# Fitting an antibody to a Lentzea TrkA-N domain

How can an antibody cover a greasy patch while satisfying the acidic side chains and exposed backbone around it? That is the problem posed by this site on a TrkA-N domain-containing protein from Lentzea, where a largely hydrophobic helix face lies beside a strand and acidic loops.

The target sequence is: MTDHILVIGYGDTGRCAVNAVLAAQPDARLTVLDIDLFAVVEAMANGASAILGDGRDRCALDEAAIDAADRVIVAVPDDLAAFLITRAVRPYNPDAVIVVVIREAENHALFLSSDATSVHIRHPDELT

The starting antibody Fv is: VH: EVTLKESGPALVKPTQTLTLTCTFSGFSLSTPGVVAGWIRQPPGKALEWLANILSNDQKAYNPSLKNRLTISKDTSKNQVVLTMTNMDPVDTATYYCARLGSRGRLVWGQGTMVTVSS VL: DIQMTQSPSSLSASVGDRVTITCLASEDIYERLAWYQQKPGKAPKLLIYAYNKLDSGVPSRFSGSGSGTDYTLTISSLQPEDFATYYCQQTLRTPLTFGGGTKVEIK

The predicted pose of the binder on its target:
């Protein structure tokens, strides 16, 4: 079985997450979803499947095949947007592993009411 | 060198459908991450974005014209096609094909003037 | 949709003047902004991309600045060939909207 991984947000954090997934699971199906046209263009140029859209939007999530995702990595730079995306995703996929990366530690409490599987603070490379 | 060449009728009658074709040379539309589109400019007026198509076939249209526009691509011919229905004299404009390059650099065709009149 | 408001709509200036043109976006566009120069009867020519990067062959008297929703094109010493209409465009997301243009005329 090939894992299907959805990365929402292809900034510095999202790019690092994509690279880490490709290194650890080269056979995984990887989809990037980003509202930023240049992020989507860059992701496609680097060989990822990518969808231009807002991770809070039902149509965009459907286009990114949210119902088939095994893992969702929420890597947008705005912690409120990350929260809203997490809330939008869980109803469409009750079983997905949802990993959220946030920037501000004081916003961690915001995610106590979310259905995220785990919440990480700071860029992943800074923790190694 | 990447070039874009617009082709289509110079004169269209009111209510007719306009079909414009943009042919790319020196670059393949099948390249991942390509964005191609159309922009128009009525005489003496500002630039107006019409539509674009991404390499993954996602499309976007100017909302004020959405019901009149269709964009498609034919990667075997290296062409992007715009169709605009129910033309009116106010649609008289120069129509430009464009490709979005790296970091938001738009590459423009020379443009083709389309006049809508009886 | 992201709306782009450009000001002024026209201005008169003399050769050697410093000219500034302002572009306001209806929301943060994260520095995804381009500036174009257009002379009558010709297609627009790219001057600046990614808000402050000069395109190849563009004279250094052109510069871009700004952040968030507020962006500026500056011509430090206006030359005779700079009399044209200037447009901004947001390149963050579709629809890729343009400002209304600023016509720079000889005084």
């Amino acid at each position: 079985m090939t894992d299907h991984i959805l990365v929402i947000g292809y900034g510095d954090t999202g790019r690092c997450a994509v690279n880490a997934v490709l290194a650890a699971q080269p056979d995984a199906r990887l989809t990037v979803l980003d509202i930023d046209l240049f992020a989507v263009v860059e992701a496609m140029a680097n060989g990822a499947s990518a969808i231009l859209g807002d991770g809070r939007d039902r149509c965009a999530l459907d286009e990114a095949a949210i119902d088939a995702a095994d893992r969702v990595i929420v890597a947008v730079p705005d912690d409120l947007a990350a929260f809203l995306i997490t809330r939008a995703v869980r109803p469409y996929n009750p079983d997905a592993v949802i990993v959220v990366v946030i920037r501000e530690a004081e916003n961690h409490a915001l995610f106590l009411s979310s259905d995220a599987t785990s919440v990480h603070i700071r860029h992943p490379d800074e923790l190694t | 060198e990447v070039t874009l060449k617009e082709s289509g009728p110079a004169l269209v009658k009111p209510t007719q459908t306009l079909t414009l074709t943009c042919t790319f040379s020196g670059f393949s539309l099948s390249t991942p991450g390509v964005v191609a589109g159309w922009i128009r400019q009525p005489p003496g007026k500002a630039l107006e974005w019409l539509a674009n198509i991404l390499s993954n076939d996602q499309k976007a249209y100017n909302p004020s014209l959405k019901n009149r526009l269709t964009i498609s691509k034919d990667t075997s011919k290296n062409q992007v096609v715009l169709t605009m229905t129910n033309m009116d004299p106010v649609d008289t404009a120069t129509y430009y094909c464009a490709r979005l390059g790296s970091r938001g650099r738009l590459v423009w065709g020379q443009g083709t003037m389309v006049t809508v009149s009886s | 949709d992201i709306q782009m408001t450009q000001s002024p709509s026209s201005l008169s200036a003399s050769v050697g003047d410093r000219v500034t043109i302002t572009c306001l976006a209806s929301e943060d566009i994260y520095e995804r902004l381009a500036w174009y120069q257009q002379k009558p009867g010709k297609a627009p020519k790219l001057l600046i991309y990614a808000y402050n990067k000069l395109d190849s062959g563009v004279p250094s008297r052109f510069s871009g600045s700004g952040s968030g929703t507020d962006y500026t094109l500056t011509i430090s010493s206006l030359q005779p060939e700079d009399f044209a209409t200037y447009y901004c465009q947001q390149t963050l997301r579709t629809p890729l909207t343009f400002g209304g243009g600023t016509k720079v005329e000889i005084k």

Residues are numbered sequentially along each chain. Every structure and outcome here is a computed prediction, with no measurement behind it.

At the start, heavy-chain CDR-H2 lies against the target strand A50–L52, while CDR-H3 and the light chain gather around L37 and F38 on the target helix.

## 1. Heavy-chain Q58I

Does Q58I, in CDR-H2, help or harm binding? It is predicted to harm it. The glutamine rests against target I51, L52 and E63 and hydrogen-bonds to the L52 backbone. An isoleucine side chain cannot make that bond, and the mutant cannot be placed reliably on the target.

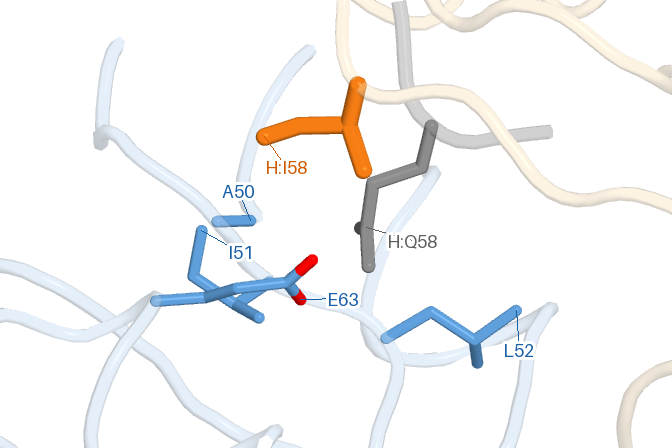
Heavy-chain Q58I, with the old side chain gray, the new one orange, and target A50, I51, L52 and E63 blue. These views use one predicted model apiece and draw its polar contacts as dashes; a bond that most other predictions lack is treated as absent in the text.

## 2. Heavy-chain S102A

Is S102A, in CDR-H3, deleterious? No, it is modelled as neutral. The serine has no lasting contact to lose, and alanine only grazes target V41. Serine stays.

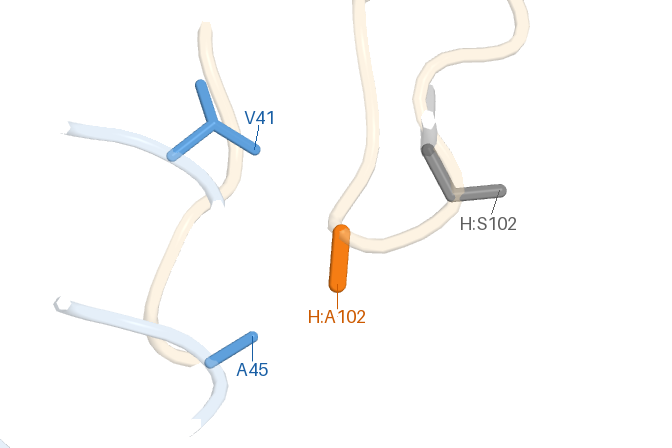
Heavy-chain S102A near target V41 and A45, with the old binder overlaid on the new pose.

## 3. Heavy-chain Q58G

Does Q58G bring a gain, a loss or neither? A predicted loss. Glycine removes the side chain that lies against the target strand and bonds to its backbone, and no dependable pose emerges. Extra loop flexibility may add to the cost.

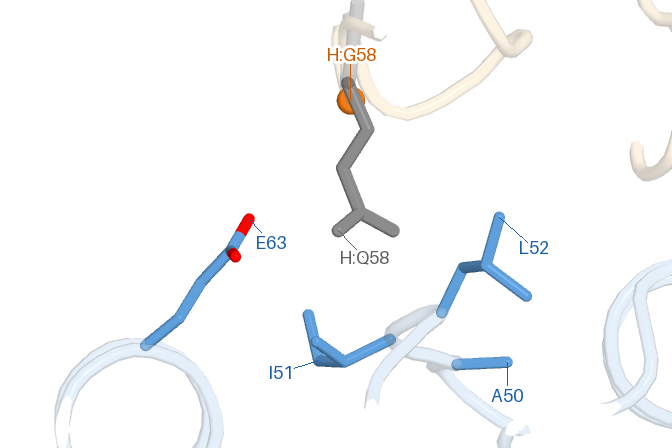
Heavy-chain Q58G with target A50, I51, L52 and E63.

## 4. Heavy-chain Q58Y

Would Q58Y be preferred over the starting design? No, the start is expected to bind better, and the mutant's placement is uncertain. Tyrosine can form hydrogen bonds, but its long, rigid ring probably cannot reproduce glutamine's approach to the target L52 backbone.

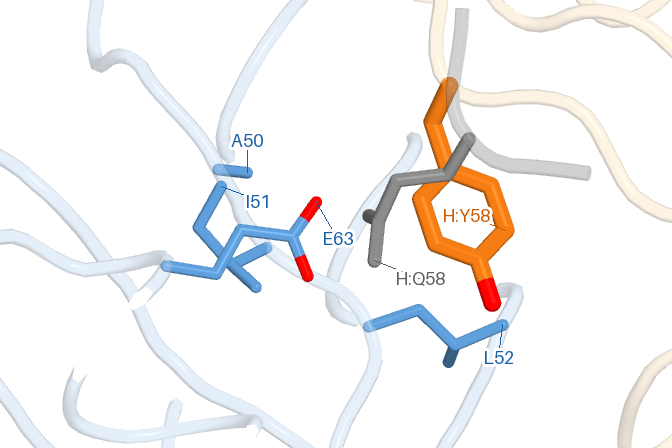
Heavy-chain Q58Y with target A50, I51, L52 and E63.

## 5. Light-chain L96W

Does L96W, in CDR-L3, help or harm? Neither, according to the prediction. Leucine and tryptophan both lean on target L37, and the larger ring finds no additional partner. Leucine is retained.

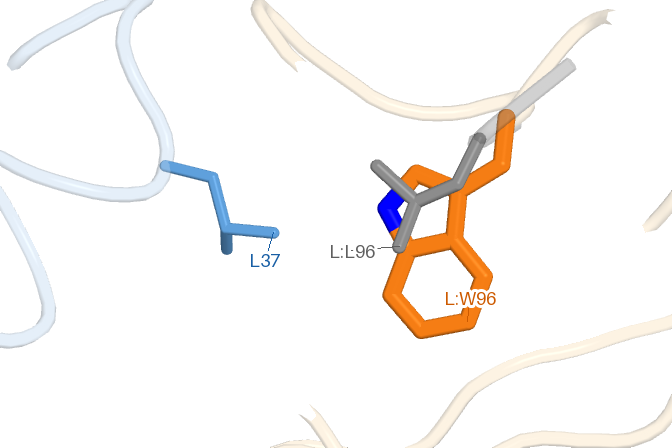
Light-chain L96W beside target L37.

## 6. Light-chain R32Y

Is R32Y, in CDR-L1, deleterious? No, its computed effect is neutral. Tyrosine keeps arginine's contact with target F38 but gives up the salt bridge to D36, which suggests that this bridge is dispensable. The starting design remains the best so far.

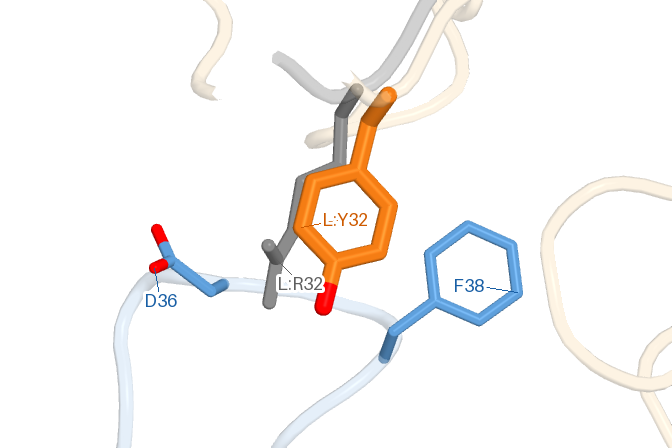
Light-chain R32Y with target D36 and F38.

## 7. Heavy-chain L100F and G104R

Is there a gain or a loss from L100F and G104R together in CDR-H3? A predicted gain, and both are carried forward. Phenylalanine covers target L37 and F38, as leucine does. Where glycine only brushes target F38, arginine lies against it and forms a salt bridge with D36.

Heavy-chain V35 also meets target V41, while light-chain R32 leaves target F38 and light-chain L92 loses its contact with target D36 and its backbone hydrogen bond to L37. The larger side chains may cover the helix better, but this mutant cannot separate their contributions.

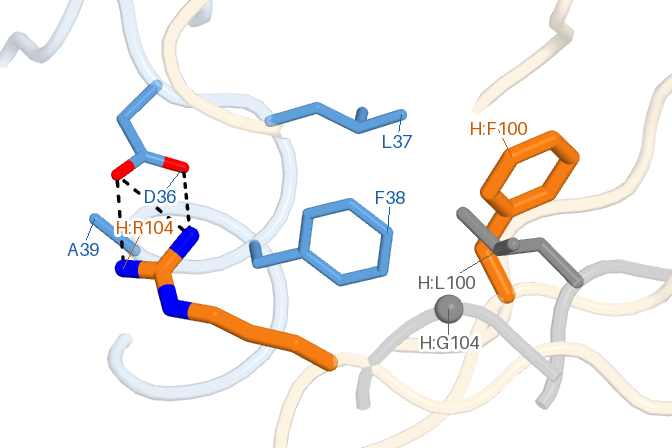
Heavy-chain L100F and G104R with target D36, L37, F38 and A39.

## 8. Heavy-chain L106E

Would L106E, in CDR-H3, be preferred over the best design so far? Yes, it is predicted to bind far better, and it is kept. Leucine sits against target F38, whereas glutamate has no persistent target contact.

The benefit therefore seems indirect. Heavy-chain F100 reaches target V41, and both heavy-chain S102 and the backbone of heavy-chain R103 hydrogen-bond to target E42. The loop may settle into a better position, outweighing the lost salt bridge between heavy-chain R104 and target D36.

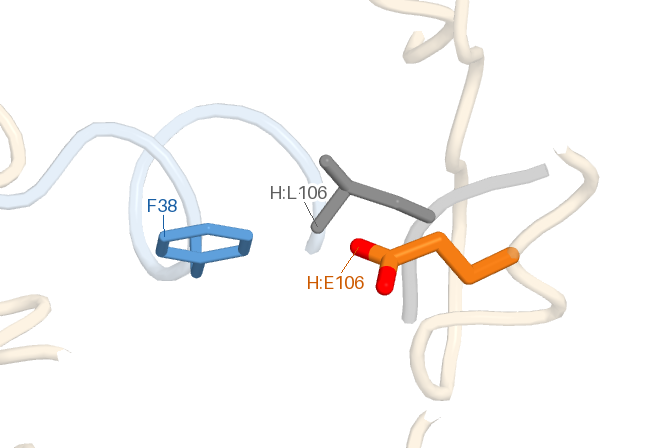
Heavy-chain L106E with target F38.

## 9. Light-chain L92I

Does L92I, in CDR-L3, help or harm? Neither, as modelled. Both isomers only skim target I35 and D36, so moving the branch point probably has little to disturb. Leucine stays.

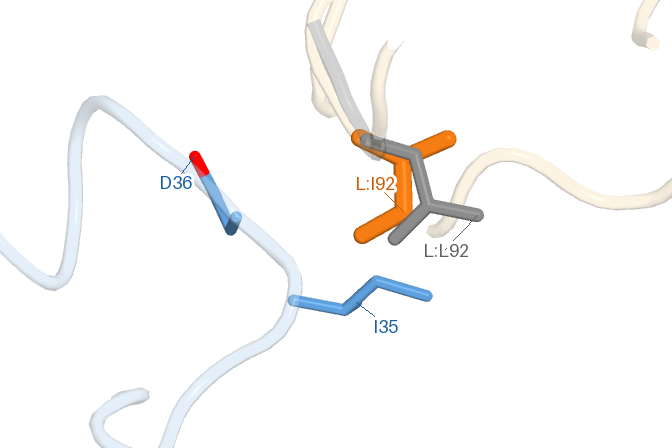
Light-chain L92I near target I35 and D36.

## 10. Heavy-chain V35A

Is V35A, in CDR-H1, deleterious? No, it is predicted to be advantageous, and the mutant becomes the best design so far. Valine presses on target L37 and V41, while alanine scarcely reaches V41.

Heavy-chain N52 and L54 ease off target L37, heavy-chain L54 gains target V40 and M44, and light-chain L96 settles against target L37. The smaller side chain plausibly lets its neighbours fit the helix better.

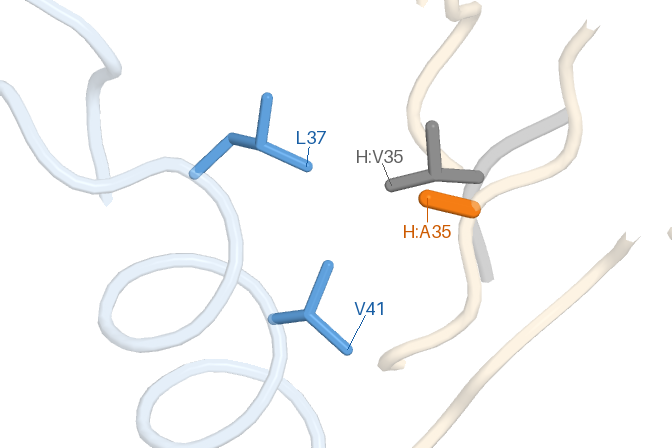
Heavy-chain V35A with target L37 and V41.

## 11. Heavy-chain Q58L

Does Q58L yield a gain, a loss or neither? A computed loss. Leucine still touches target L52 but loses I51 and the hydrogen bond to the L52 backbone. Heavy-chain L54 also leaves target L52, and heavy-chain N56 loses its bond to target A50. Since isoleucine, glycine and tyrosine fare worse too, glutamine's amide likely helps align CDR-H2 with the strand.

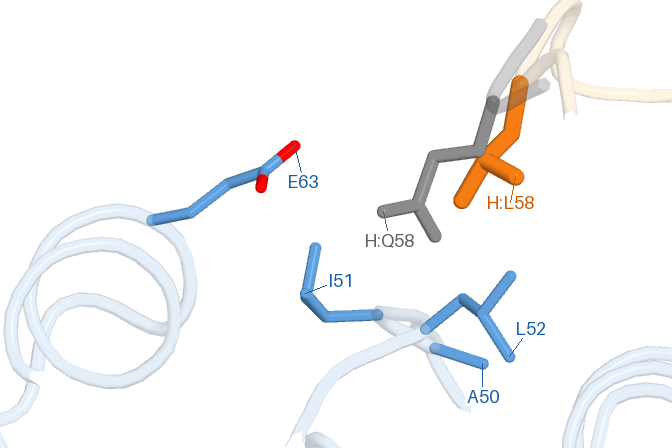
Heavy-chain Q58L with target A50, I51, L52 and E63.

## 12. Heavy-chain N52R and N56S

Would a mutant with N52R and N56S in CDR-H2 be preferred? No, the best design so far is expected to bind far better, and the mutant has no trustworthy pose. Heavy-chain N52 just reaches target L37, while heavy-chain N56 rests on target M44 and bonds to the A50 backbone. Arginine may crowd a greasy surface, and serine may be too short for the bond. Either or both could be responsible.

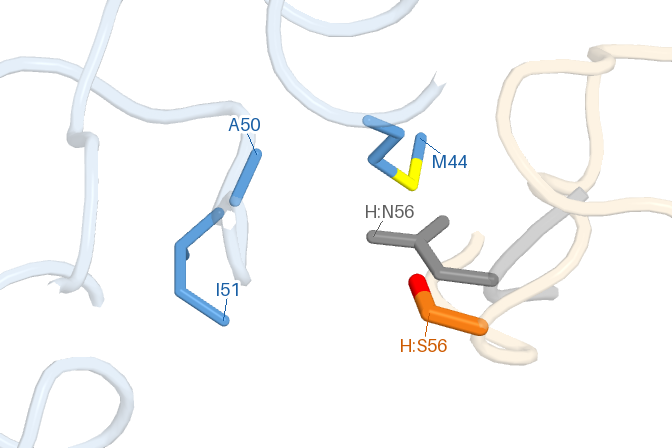
Heavy-chain N56S with target M44, A50 and I51.

## 13. Heavy-chain P32A and F100L

Do P32A in CDR-H1 and F100L in CDR-H3 help or harm? Together they harm predicted binding. Proline grazes target M44 and A45, and alanine only M44. Phenylalanine spans target L37, F38 and V41, whereas leucine holds only F38. Heavy-chain S102 also loses its bond to target E42. The missing ring is a plausible cause, though neither change is tested alone.

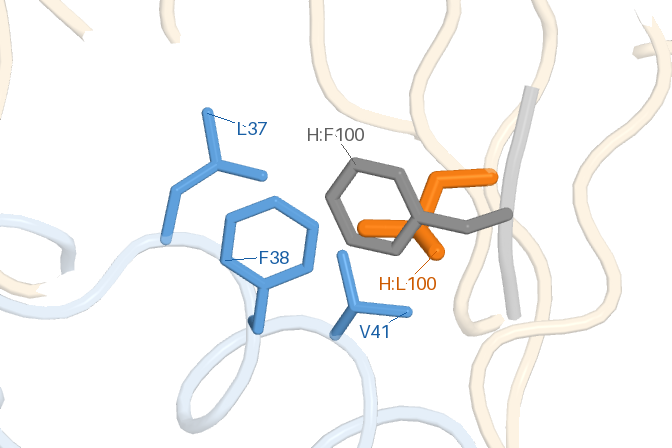
Heavy-chain F100L with target L37, F38 and V41.

## 14. Heavy-chain R104Y and light-chain L96M

Is heavy-chain R104Y combined with light-chain L96M deleterious? Yes, in the prediction. Tyrosine fails to hold arginine's contact with target F38, and methionine keeps F38 but gives up L37. Heavy-chain F100 slips off target L37 and V41, and heavy-chain S102 loses its bond to target E42. Heavy-chain A35, N52 and L54 close on target L37, apparently without making up the difference.

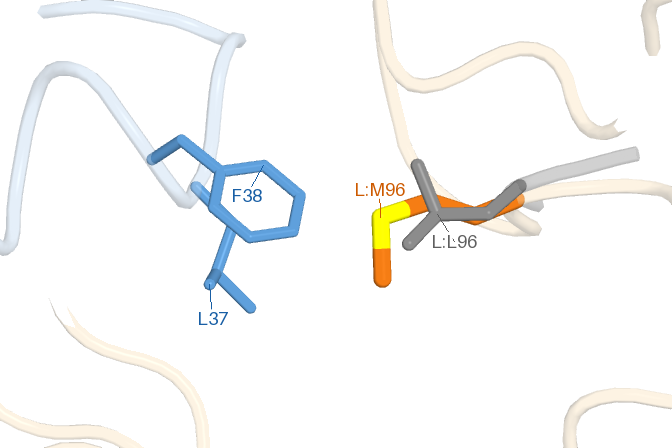
Light-chain L96M with target L37 and F38.

## 15. Light-chain R93H

Is R93H, in CDR-L3, a gain or a loss? A large predicted loss. Both side chains lie against target I35, so the local contact does not explain it. Farther away, heavy-chain F100 loses target V41, and heavy-chain S102 and R103 lose their bonds to target E42, hinting that the whole binder shifts.

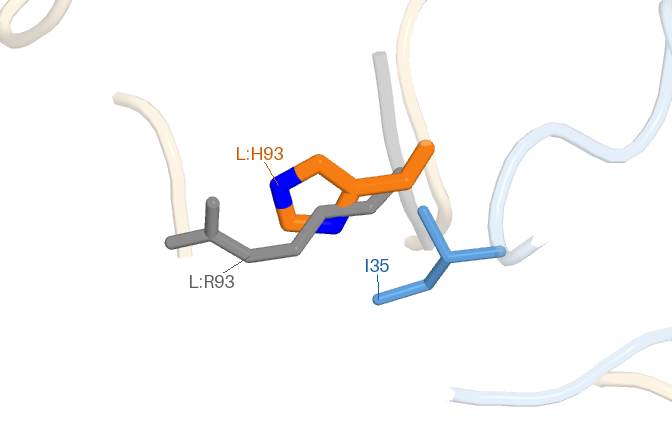
Light-chain R93H beside target I35.

## 16. Heavy-chain R104Y

Would R104Y alone be preferred? No, the best design so far is modelled as the better binder, so this change is costly even without light-chain L96M. Arginine's contact with target F38 disappears again, as do those of heavy-chain F100 with target L37 and V41. Heavy-chain S102 touches target E42 but no longer hydrogen-bonds to it.

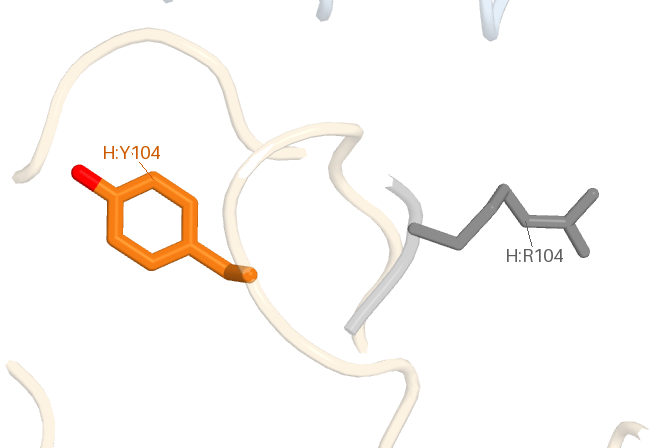
Heavy-chain R104Y, with the old binder overlaid on the new pose and no target residue close enough to draw.

## 17. Heavy-chain R104I

Does R104I help or harm? It is predicted to harm binding. Like tyrosine, isoleucine finds no stable contact in place of target F38. Heavy-chain F100 again loses target L37 and V41, and heavy-chain S102 its bond to target E42, although heavy-chain Q58 gains a bond to target E63. Arginine's long, flexible chain may both reach the helix and steady the loop.

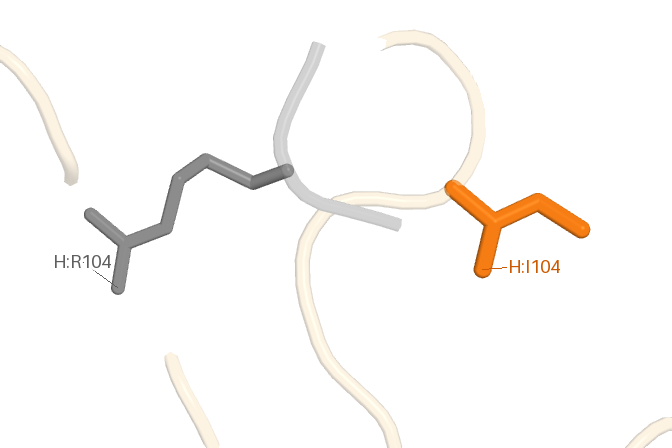
Heavy-chain R104I, with the old binder overlaid on the new pose and no target residue near enough to show.

## What the target asks of a binder

The best design overall is mutant 10, which carries heavy-chain V35A, L100F, G104R and L106E. It is predicted to bind far better than the start, with a confidently modelled interface.

Its sequence is: VH: EVTLKESGPALVKPTQTLTLTCTFSGFSLSTPGVAAGWIRQPPGKALEWLANILSNDQKAYNPSLKNRLTISKDTSKNQVVLTMTNMDPVDTATYYCARFGSRRREVWGQGTMVTVSS VL: DIQMTQSPSSLSASVGDRVTITCLASEDIYERLAWYQQKPGKAPKLLIYAYNKLDSGVPSRFSGSGSGTDYTLTISSLQPEDFATYYCQQTLRTPLTFGGGTKVEIK

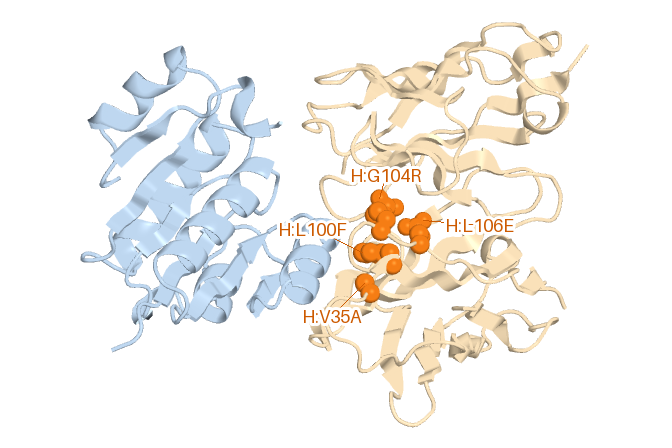
The final complex, with the target pale blue, the binder pale orange, and side chains that differ from the start as orange spheres.

Along the target strand, the predictions favor amides that bond to backbone: heavy-chain Q58 to target L52 and, less directly tested, heavy-chain N56 to target A50. Over the helix, they favor hydrophobic cover, with aromatic heavy-chain F100 across target L37, F38 and V41, and heavy-chain L54 on target V40 and M44. Heavy-chain R104 and light-chain T91 and L96 surround target F38.

At the edges, the favored design bonds to target E42 through heavy-chain S102 and the R103 backbone, and keeps light-chain R93 against target I35. Light-chain Y30, never varied, meets target P77 and hydrogen-bonds to D78.

The predictions also favor a small alanine at heavy-chain position 35 and glutamate over leucine at 106, although each touches the target less. They argue against replacing heavy-chain Q58, putting tyrosine or isoleucine at heavy-chain 104, putting histidine at light-chain 93, and pairing heavy-chain N52R with N56S or P32A with F100L.